# Reading a minibinder's interface with a DUF2642 protein

The target is a DUF2642 domain-containing protein from Bacillota: MSYHLYQMPLIQNIQPIQYTTLVDPYVLETLRMIIGRSVVIETVRGNLQGIIADVKPDHVVVRSYDSDTIFYVRIQQIVHVMPT

The starting design is a 94-residue minibinder: SNWDIPVISEEELENAEERYILELGGDEAEAFIFDKVDEDTGERYYLVVIKVEASSERAEEFAELARRIFGEDFNYAIKKKGGYFIINLWVEVQ

A model of the two together, with the target as the first chain:
């Protein structure tokens, strides 16, 4: 039997969320105009459907239609956003 | 779709590649790391699963903490499961 030490270095709750990647303000403004809309989001990792719940400086928050699942999608990975 | 949250059994959790304990504001959450291959595309990716018994706001904070530890390129999903939240984070391996 092997013993594993399942410890992380102490990581403190340090500061307000710091966004390290800047997205074009025009893109952010455009996305914010469709908060509350039902959309299809095409990403480099495939398509996602849902309702845009919020837009943060570096990601979009998307609520699924039929579950309590919330997706947090990196804006830089978004190819298209198509309102439905 | 690639955005589906995988169902990870208790047996699979026991076979995680790595396990960590994350601490945030007096709360703890266990993170399980898997090395996966997408059966449809053949792409190798890392999957981090975190089980959080706390508020939805704290679950979001744990997800962002994990992203800072494991990589900013991770997307994530949070699903409510009765009395806890399950966070899945994933990123492709080069």
């Amino acid at each position: 039997m092997s013993y594993h030490l399942y410890q992380m270095p102490l990581i403190q709750n340090i500061q307000p969320i710091q966004y390290t990647t800047l997205v074009d303000p025009y893109v952010l403004e455009t996305l914010r105009m469709i908060i509350g809309r039902s959309v299809v989001i095409e990403t480099v990792r495939g398509n996602l459907q849902g309702i845009i719940a919020d837009v943060k400086p570096d990601h979009v928050v998307v609520r699924s239609y039929d579950s309590d699942t919330i997706f947090y999608v990196r804006i830089q990975q978004i190819v298209h956003v198509m309102p439905t | 779709s690639n955005w589906d949250i995988p169902v990870i059994s208790e047996e699979e959790l026991e076979n995680a590649e790595e396990r960590y304990i994350l601490e945030l504001g007096g709360d703890e959450a266990e993170a399980f790391i898997f090395d996966k291959v997408d059966e449809d595309t053949g792409e190798r990716y890392y999957l981090v699963v975190i089980k959080v018994e706390a508020s939805s706001e704290r679950a979001e904070e744990f997800a962002e903490l994990a992203r800072r530890i494991f990589g900013e390129d991770f997307n994530y999903a949070i699903k409510k499961k009765g009395g806890y939240f399950i966070i899945n984070l994933w990123v492709e391996v080069q």

The site centers on a target strand running from Thr69 to Arg74, which pairs with the binder's fourth strand through backbone hydrogen bonds. Nearby, target residues Thr43 to Leu48, including Arg45, meet the binder's N-terminal loop.

All structures and binding changes here are computed, and none has been checked by experiment. Each mutant is compared with the baseline, the best design so far.

## 1. What does W90E do in the fifth strand?

W90E lowers predicted affinity and is dropped. The binder's Trp90 rests against target Arg45. Glutamate could in principle pair with that arginine, but the mutant has no reliable modelled placement, so the cause is uncertain.

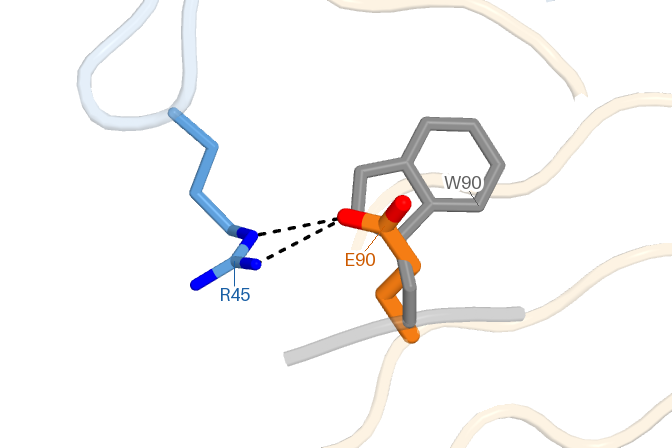
W90E beside target Arg45, with the old side chain gray, the new one orange and target residues blue. Each close-up shows one of several predicted models, with close polar atoms joined by dashes; the text goes by what most predictions agree on, which may be fewer bonds.

## 2. How does W3Q affect the N-terminal loop?

W3Q is a poorer predicted binder, so Trp3 stays. This tryptophan hydrogen-bonds to target Thr43 and nestles against Leu48, Phe71 and Val73. The mutant's position is unresolved, but a smaller, polar glutamine probably suits that greasy patch less well.

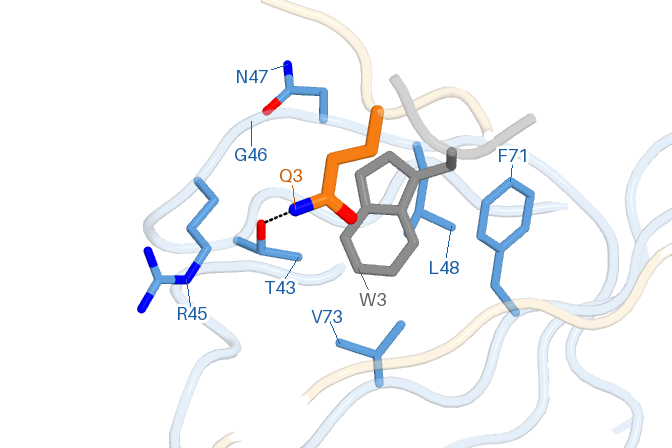
W3Q with target residues including Thr43, Leu48, Phe71 and Val73.

## 3. What about I5H, further along the loop?

I5H leaves predicted affinity about the same and is not kept. Binder Ile5 touches target Thr69, whereas histidine finds no lasting partner. The binder's Trp90 also loses contact with target Arg45, so neither contact appears essential.

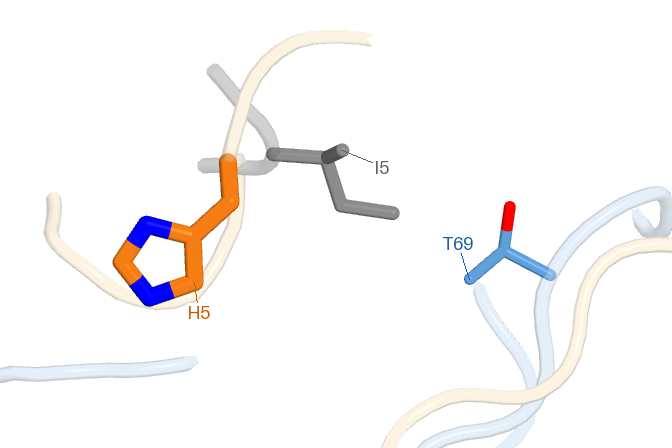
I5H beside target Thr69.

## 4. Does reversing a charge with K79D matter?

K79D makes little difference to predicted binding, and the baseline stands. Lys79, in the binder's fourth strand, only grazes target Asp68 and Thr69. Aspartate packs against Thr69 and hydrogen-bonds to it, but binder Ile5 and Arg19 lose their contacts with target Thr69 and Tyr6, perhaps cancelling the gain.

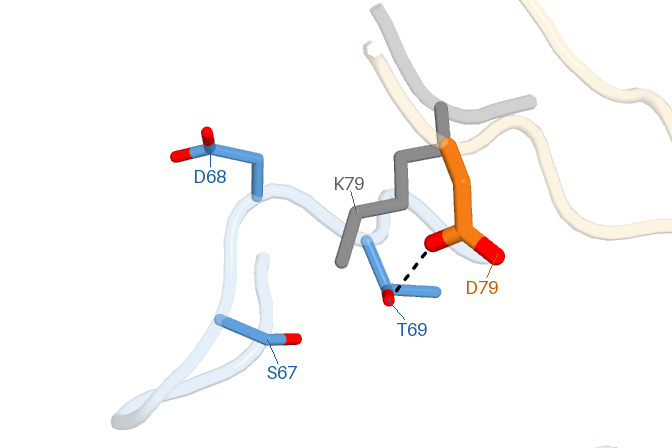
K79D with target Ser67, Asp68 and Thr69.

## 5. What happens when D4Y adds a ring to the loop?

D4Y is predicted to improve binding and becomes the baseline. Binder Asp4 has no stable target contact, while tyrosine hydrogen-bonds to target Thr43 and lies across Arg45, Gly46 and Leu48. Covering this surface plausibly drives the gain.

The binder also shifts. Its Trp3 trades target Leu48 for Arg45, its first two residues lose hydrogen bonds, and its Glu43 and Asp73 form salt bridges with target Arg45 and Arg74, respectively.

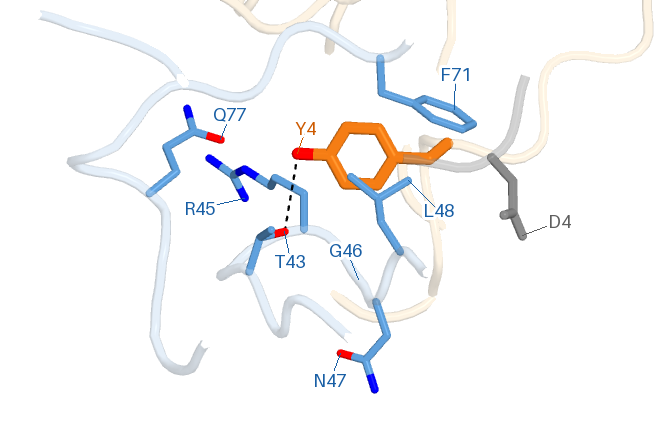
D4Y near target Thr43, Arg45, Gly46 and Leu48, with the old binder overlaid on the new pose.

## 6. How do E18H and A77R fare together?

With E18H and A77R, predicted affinity is far lower, and both are discarded. Binder Glu18 only brushes target Leu10, while Ala77 sits against target Phe71. A long, charged arginine may crowd the paired strands, but no dependable complex emerges, and neither mutation is tested alone.

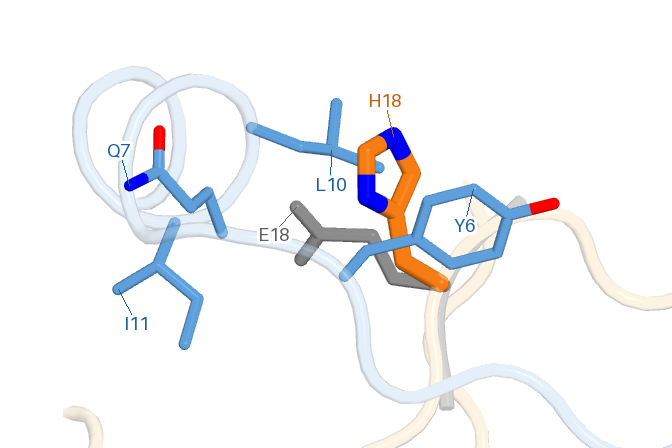
E18H overlaid on the earlier pose, near target Tyr6, Gln7, Leu10 and Ile11.

## 7. What does Y76V do in the fourth strand?

Y76V is predicted to impair binding severely, so Tyr76 remains. This binder residue meets target Tyr72 through both backbone hydrogen bonding and packing. Valine suits strands but probably lacks the reach to replace the ring, although the mutant cannot be placed with confidence.

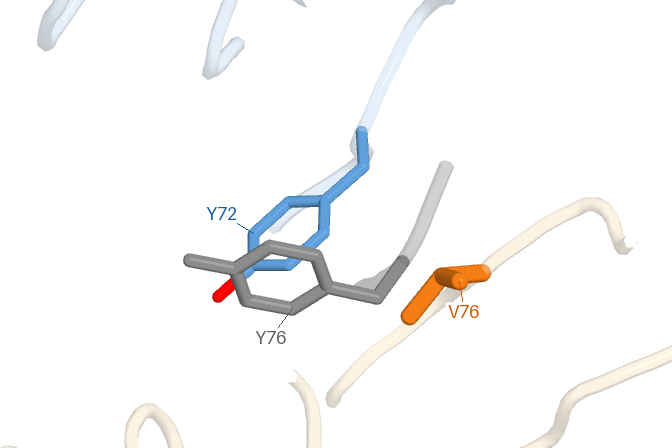
Y76V beside target Tyr72.

## 8. And K80N, further along that strand?

K80N is a better predicted binder and is carried forward. Lysine and asparagine make the same backbone hydrogen bond with target Asp68, so the contacts do not explain the improvement.

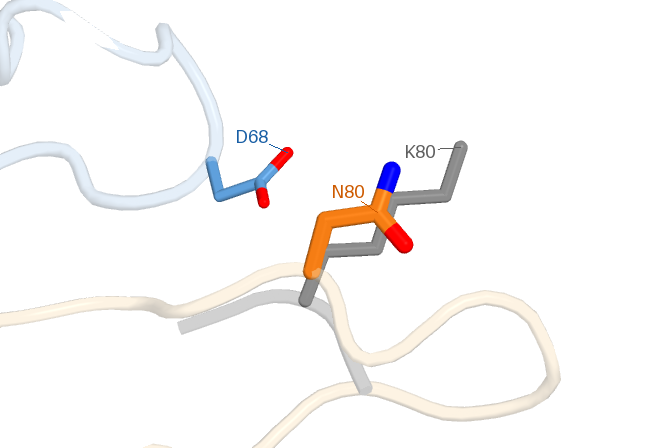
K80N beside target Asp68.

## 9. What comes of pairing E18Q with E43D?

Together, E18Q and E43D lower predicted affinity and are set aside. Binder Glu18 leans on target Leu10 in this baseline, but glutamine hardly reaches it. Binder Asp43 preserves the salt bridge to target Arg45. Elsewhere, the binder gains some packing, but its Glu92 loses a hydrogen bond to target Gln77. This mutant alone cannot show which mutation is responsible.

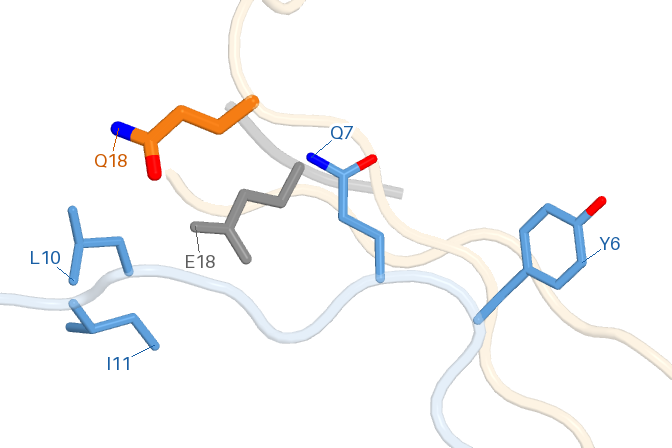
E18Q with target Tyr6, Gln7, Leu10 and Ile11.

## 10. How does the fourth strand respond to A77L and I78R?

A77L with I78R gives a far poorer predicted binder, and neither is kept. Binder Ala77 contacts target Phe71, while Ile78 pairs with the backbone of target Ile70 and packs against Tyr72. Extra bulk or charge could disrupt this fit, but both change at once and the resulting complex is uncertain.

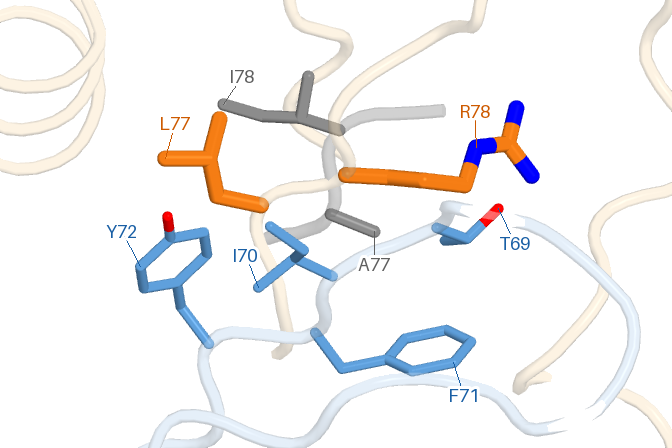
A77L and I78R with target Thr69, Ile70, Phe71 and Tyr72.

## 11. What changes with K79H?

Predicted affinity is higher with K79H, which joins the baseline. By now binder Lys79 both touches and hydrogen-bonds to target Thr69, and histidine does likewise. The benefit may be indirect, since binder Asn80 gains packing against target Asp68, and binder Val91 against target Ile14.

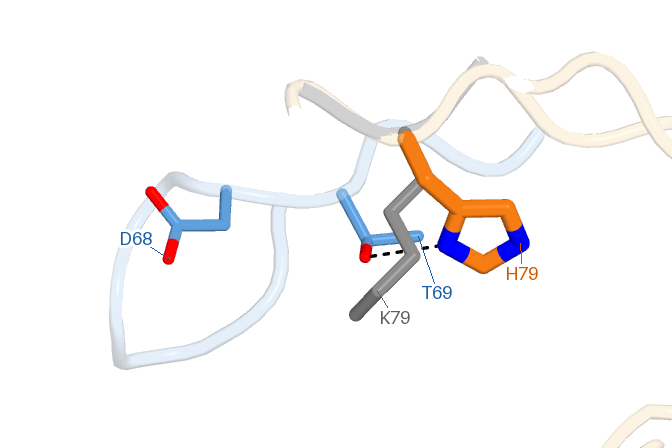
K79H with target Asp68 and Thr69.

## 12. What does N2L do near the N-terminus?

N2L is predicted to impair binding and is dropped. Binder Asn2 touches target Gly46 and hydrogen-bonds to the backbone of Asn47, while leucine holds neither contact. The binder shifts: its Trp3 gains hydrophobic packing but loses a backbone bond to target Arg45, and its Tyr4 loses the bond to target Thr43 and contact with Arg45. This rearrangement may cost more than it returns.

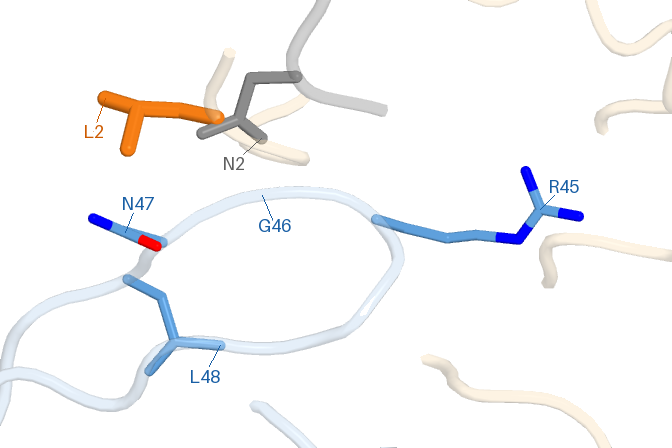
N2L with target Arg45, Gly46, Asn47 and Leu48.

## 13. What is the joint effect of S56F and F74S?

S56F and F74S together raise predicted affinity, and both are kept. In the binder's second helix, Phe56 reaches target Ile70, where serine had no steady contact. Binder position 74 only skims target Arg74 with either side chain.

Binder Glu60 gains a hydrogen bond to target Tyr72, and binder Asp73 swaps its salt bridge with target Arg74 for a hydrogen bond to Gln76. The new hydrophobic contact is a plausible explanation, but neither mutation is isolated.

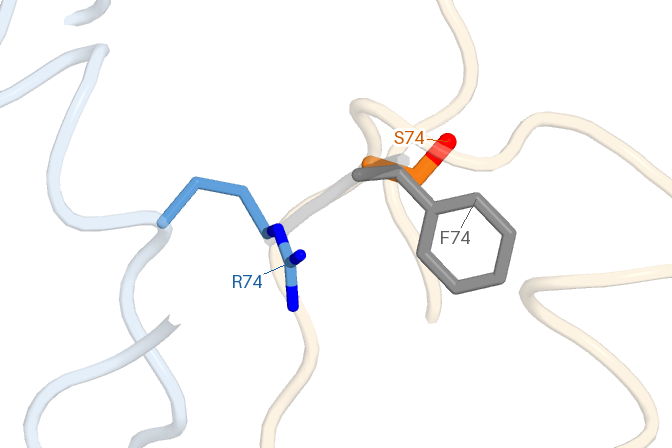
F74S beside target Arg74.

## 14. Does I8D alter predicted binding?

I8D improves predicted binding and becomes the baseline. Neither side chain steadily touches the target. Binder Ser1 and Tyr4 gain contacts with target Arg45 and Asn47, while binder Phe70 leaves target Met8. The loop may settle differently, but no direct contact explains the result.

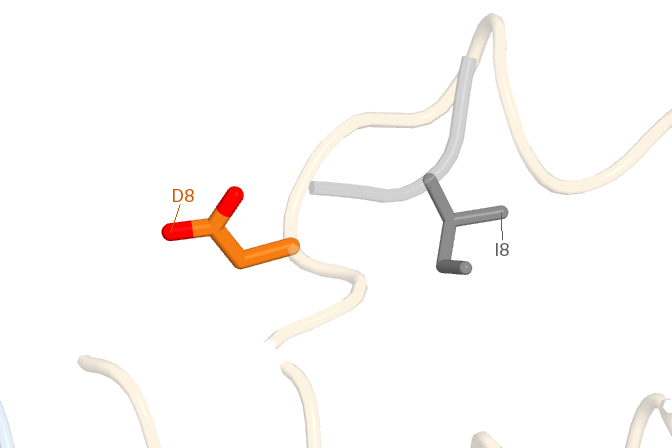
I8D with the old binder overlaid on the new pose and no target residue close enough to draw.

## 15. What happens when Y4F removes a hydroxyl?

Predicted affinity is essentially unchanged by Y4F, so Tyr4 stays. Phenylalanine gives up the hydrogen bond to target Thr43 but still covers Arg45, Gly46 and Leu48. This suggests that the ring matters more than the hydroxyl.

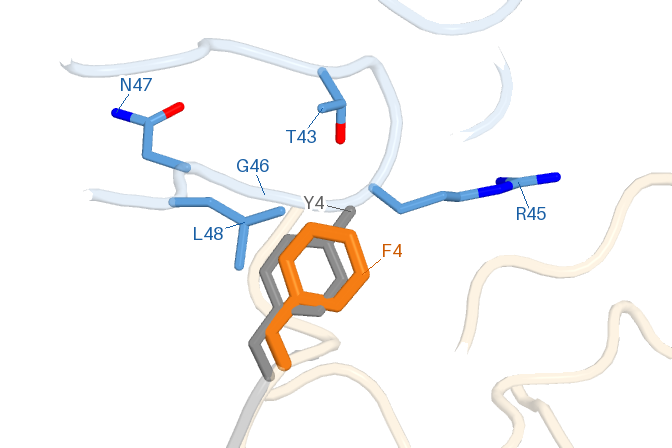
Y4F with target Thr43 and Arg45 through Leu48.

## 16. And when F56Y adds one?

F56Y is a comparable predicted binder and is not adopted. Tyrosine retains the contact with target Ile70 and adds a hydrogen bond to Tyr72. That bond may merely replace one with water, leaving little net benefit.

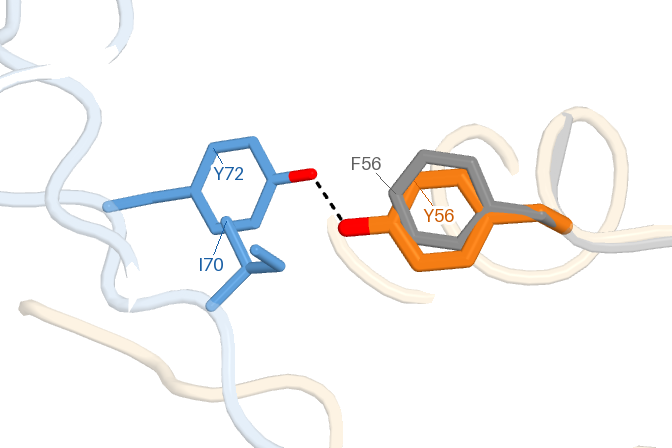
F56Y near target Ile70 and Tyr72, with the old binder overlaid on the new pose.

## 17. What does E43D do alone?

E43D leaves predicted binding about level, and Glu43 is retained. Here the shorter side chain loses the salt bridge to target Arg45, which therefore seems dispensable. This points toward E18Q as the liability in mutant 9, although the baselines differ.

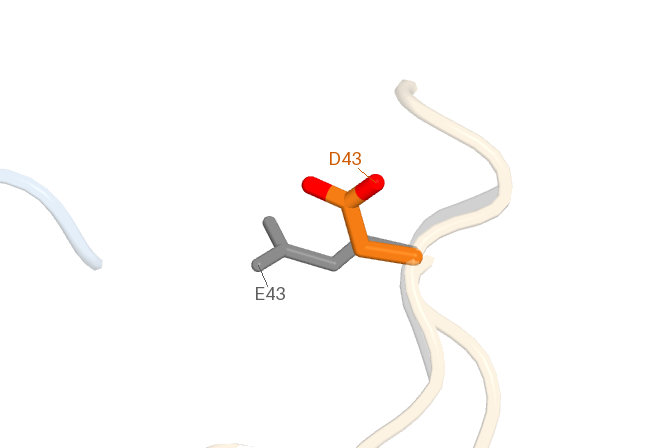
E43D with the old binder overlaid on the new pose and no target residue within drawing range.

## 18. How does N2S compare with the baseline?

With N2S, predicted affinity holds steady, and the baseline is unchanged. Binder Asn2 now only grazes target Arg45 and Gly46, and serine sits just as lightly. Set beside N2L, this hints that the position prefers small polar residues.

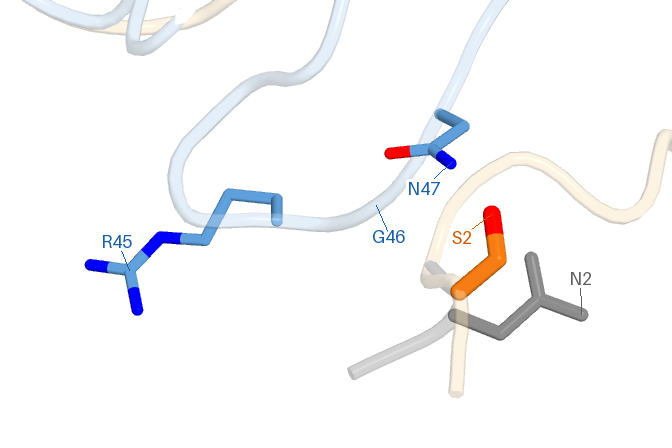
N2S with target Arg45, Gly46 and Asn47.

## What does this target want from a binder?

The best design carries D4Y, I8D, S56F, F74S, K79H and K80N. It is a far better predicted binder than the start, with a confidently modelled interface.

Its sequence is: SNWYIPVDSEEELENAEERYILELGGDEAEAFIFDKVDEDTGERYYLVVIKVEASFERAEEFAELARRIFGEDSNYAIHNKGGYFIINLWVEVQ

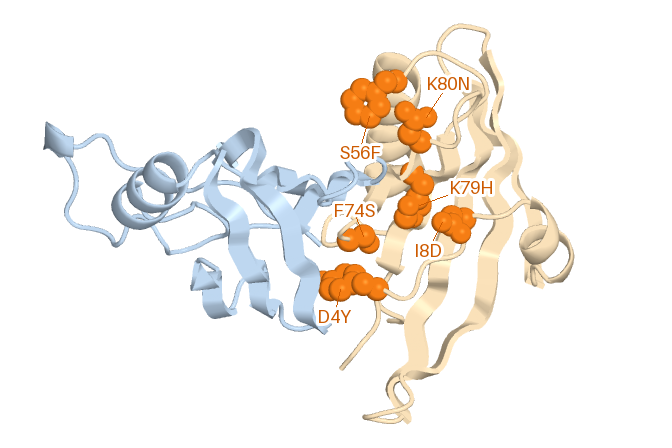
The final complex, with the target pale blue, the binder pale orange and side chains that differ from the start as orange spheres.

The predictions favor a binder strand paired with target residues Asp68 to Arg74. Along that binder strand, they favor aromatic Tyr76 and hydrophobic Ile78 against target Tyr72, small Ala77 against target Phe71, and polar His79 and Asn80 beside target Thr69 and Asp68.

Around this core, they favor an aromatic ring at binder position 4 over target Arg45 to Leu48, with Trp3 alongside and aspartate at binder position 8. Either phenylalanine or tyrosine at binder position 56 can cover target Ile70. Added hydrogen bonds do not reliably raise predicted affinity.

The changes to avoid are leucine at binder position 2, glutamine at 3, glutamate at 90 and possibly glutamine at 18. The largest predicted losses come from replacing Tyr76 with valine and from double mutants that put bulk and positive charge into the middle of the paired strand.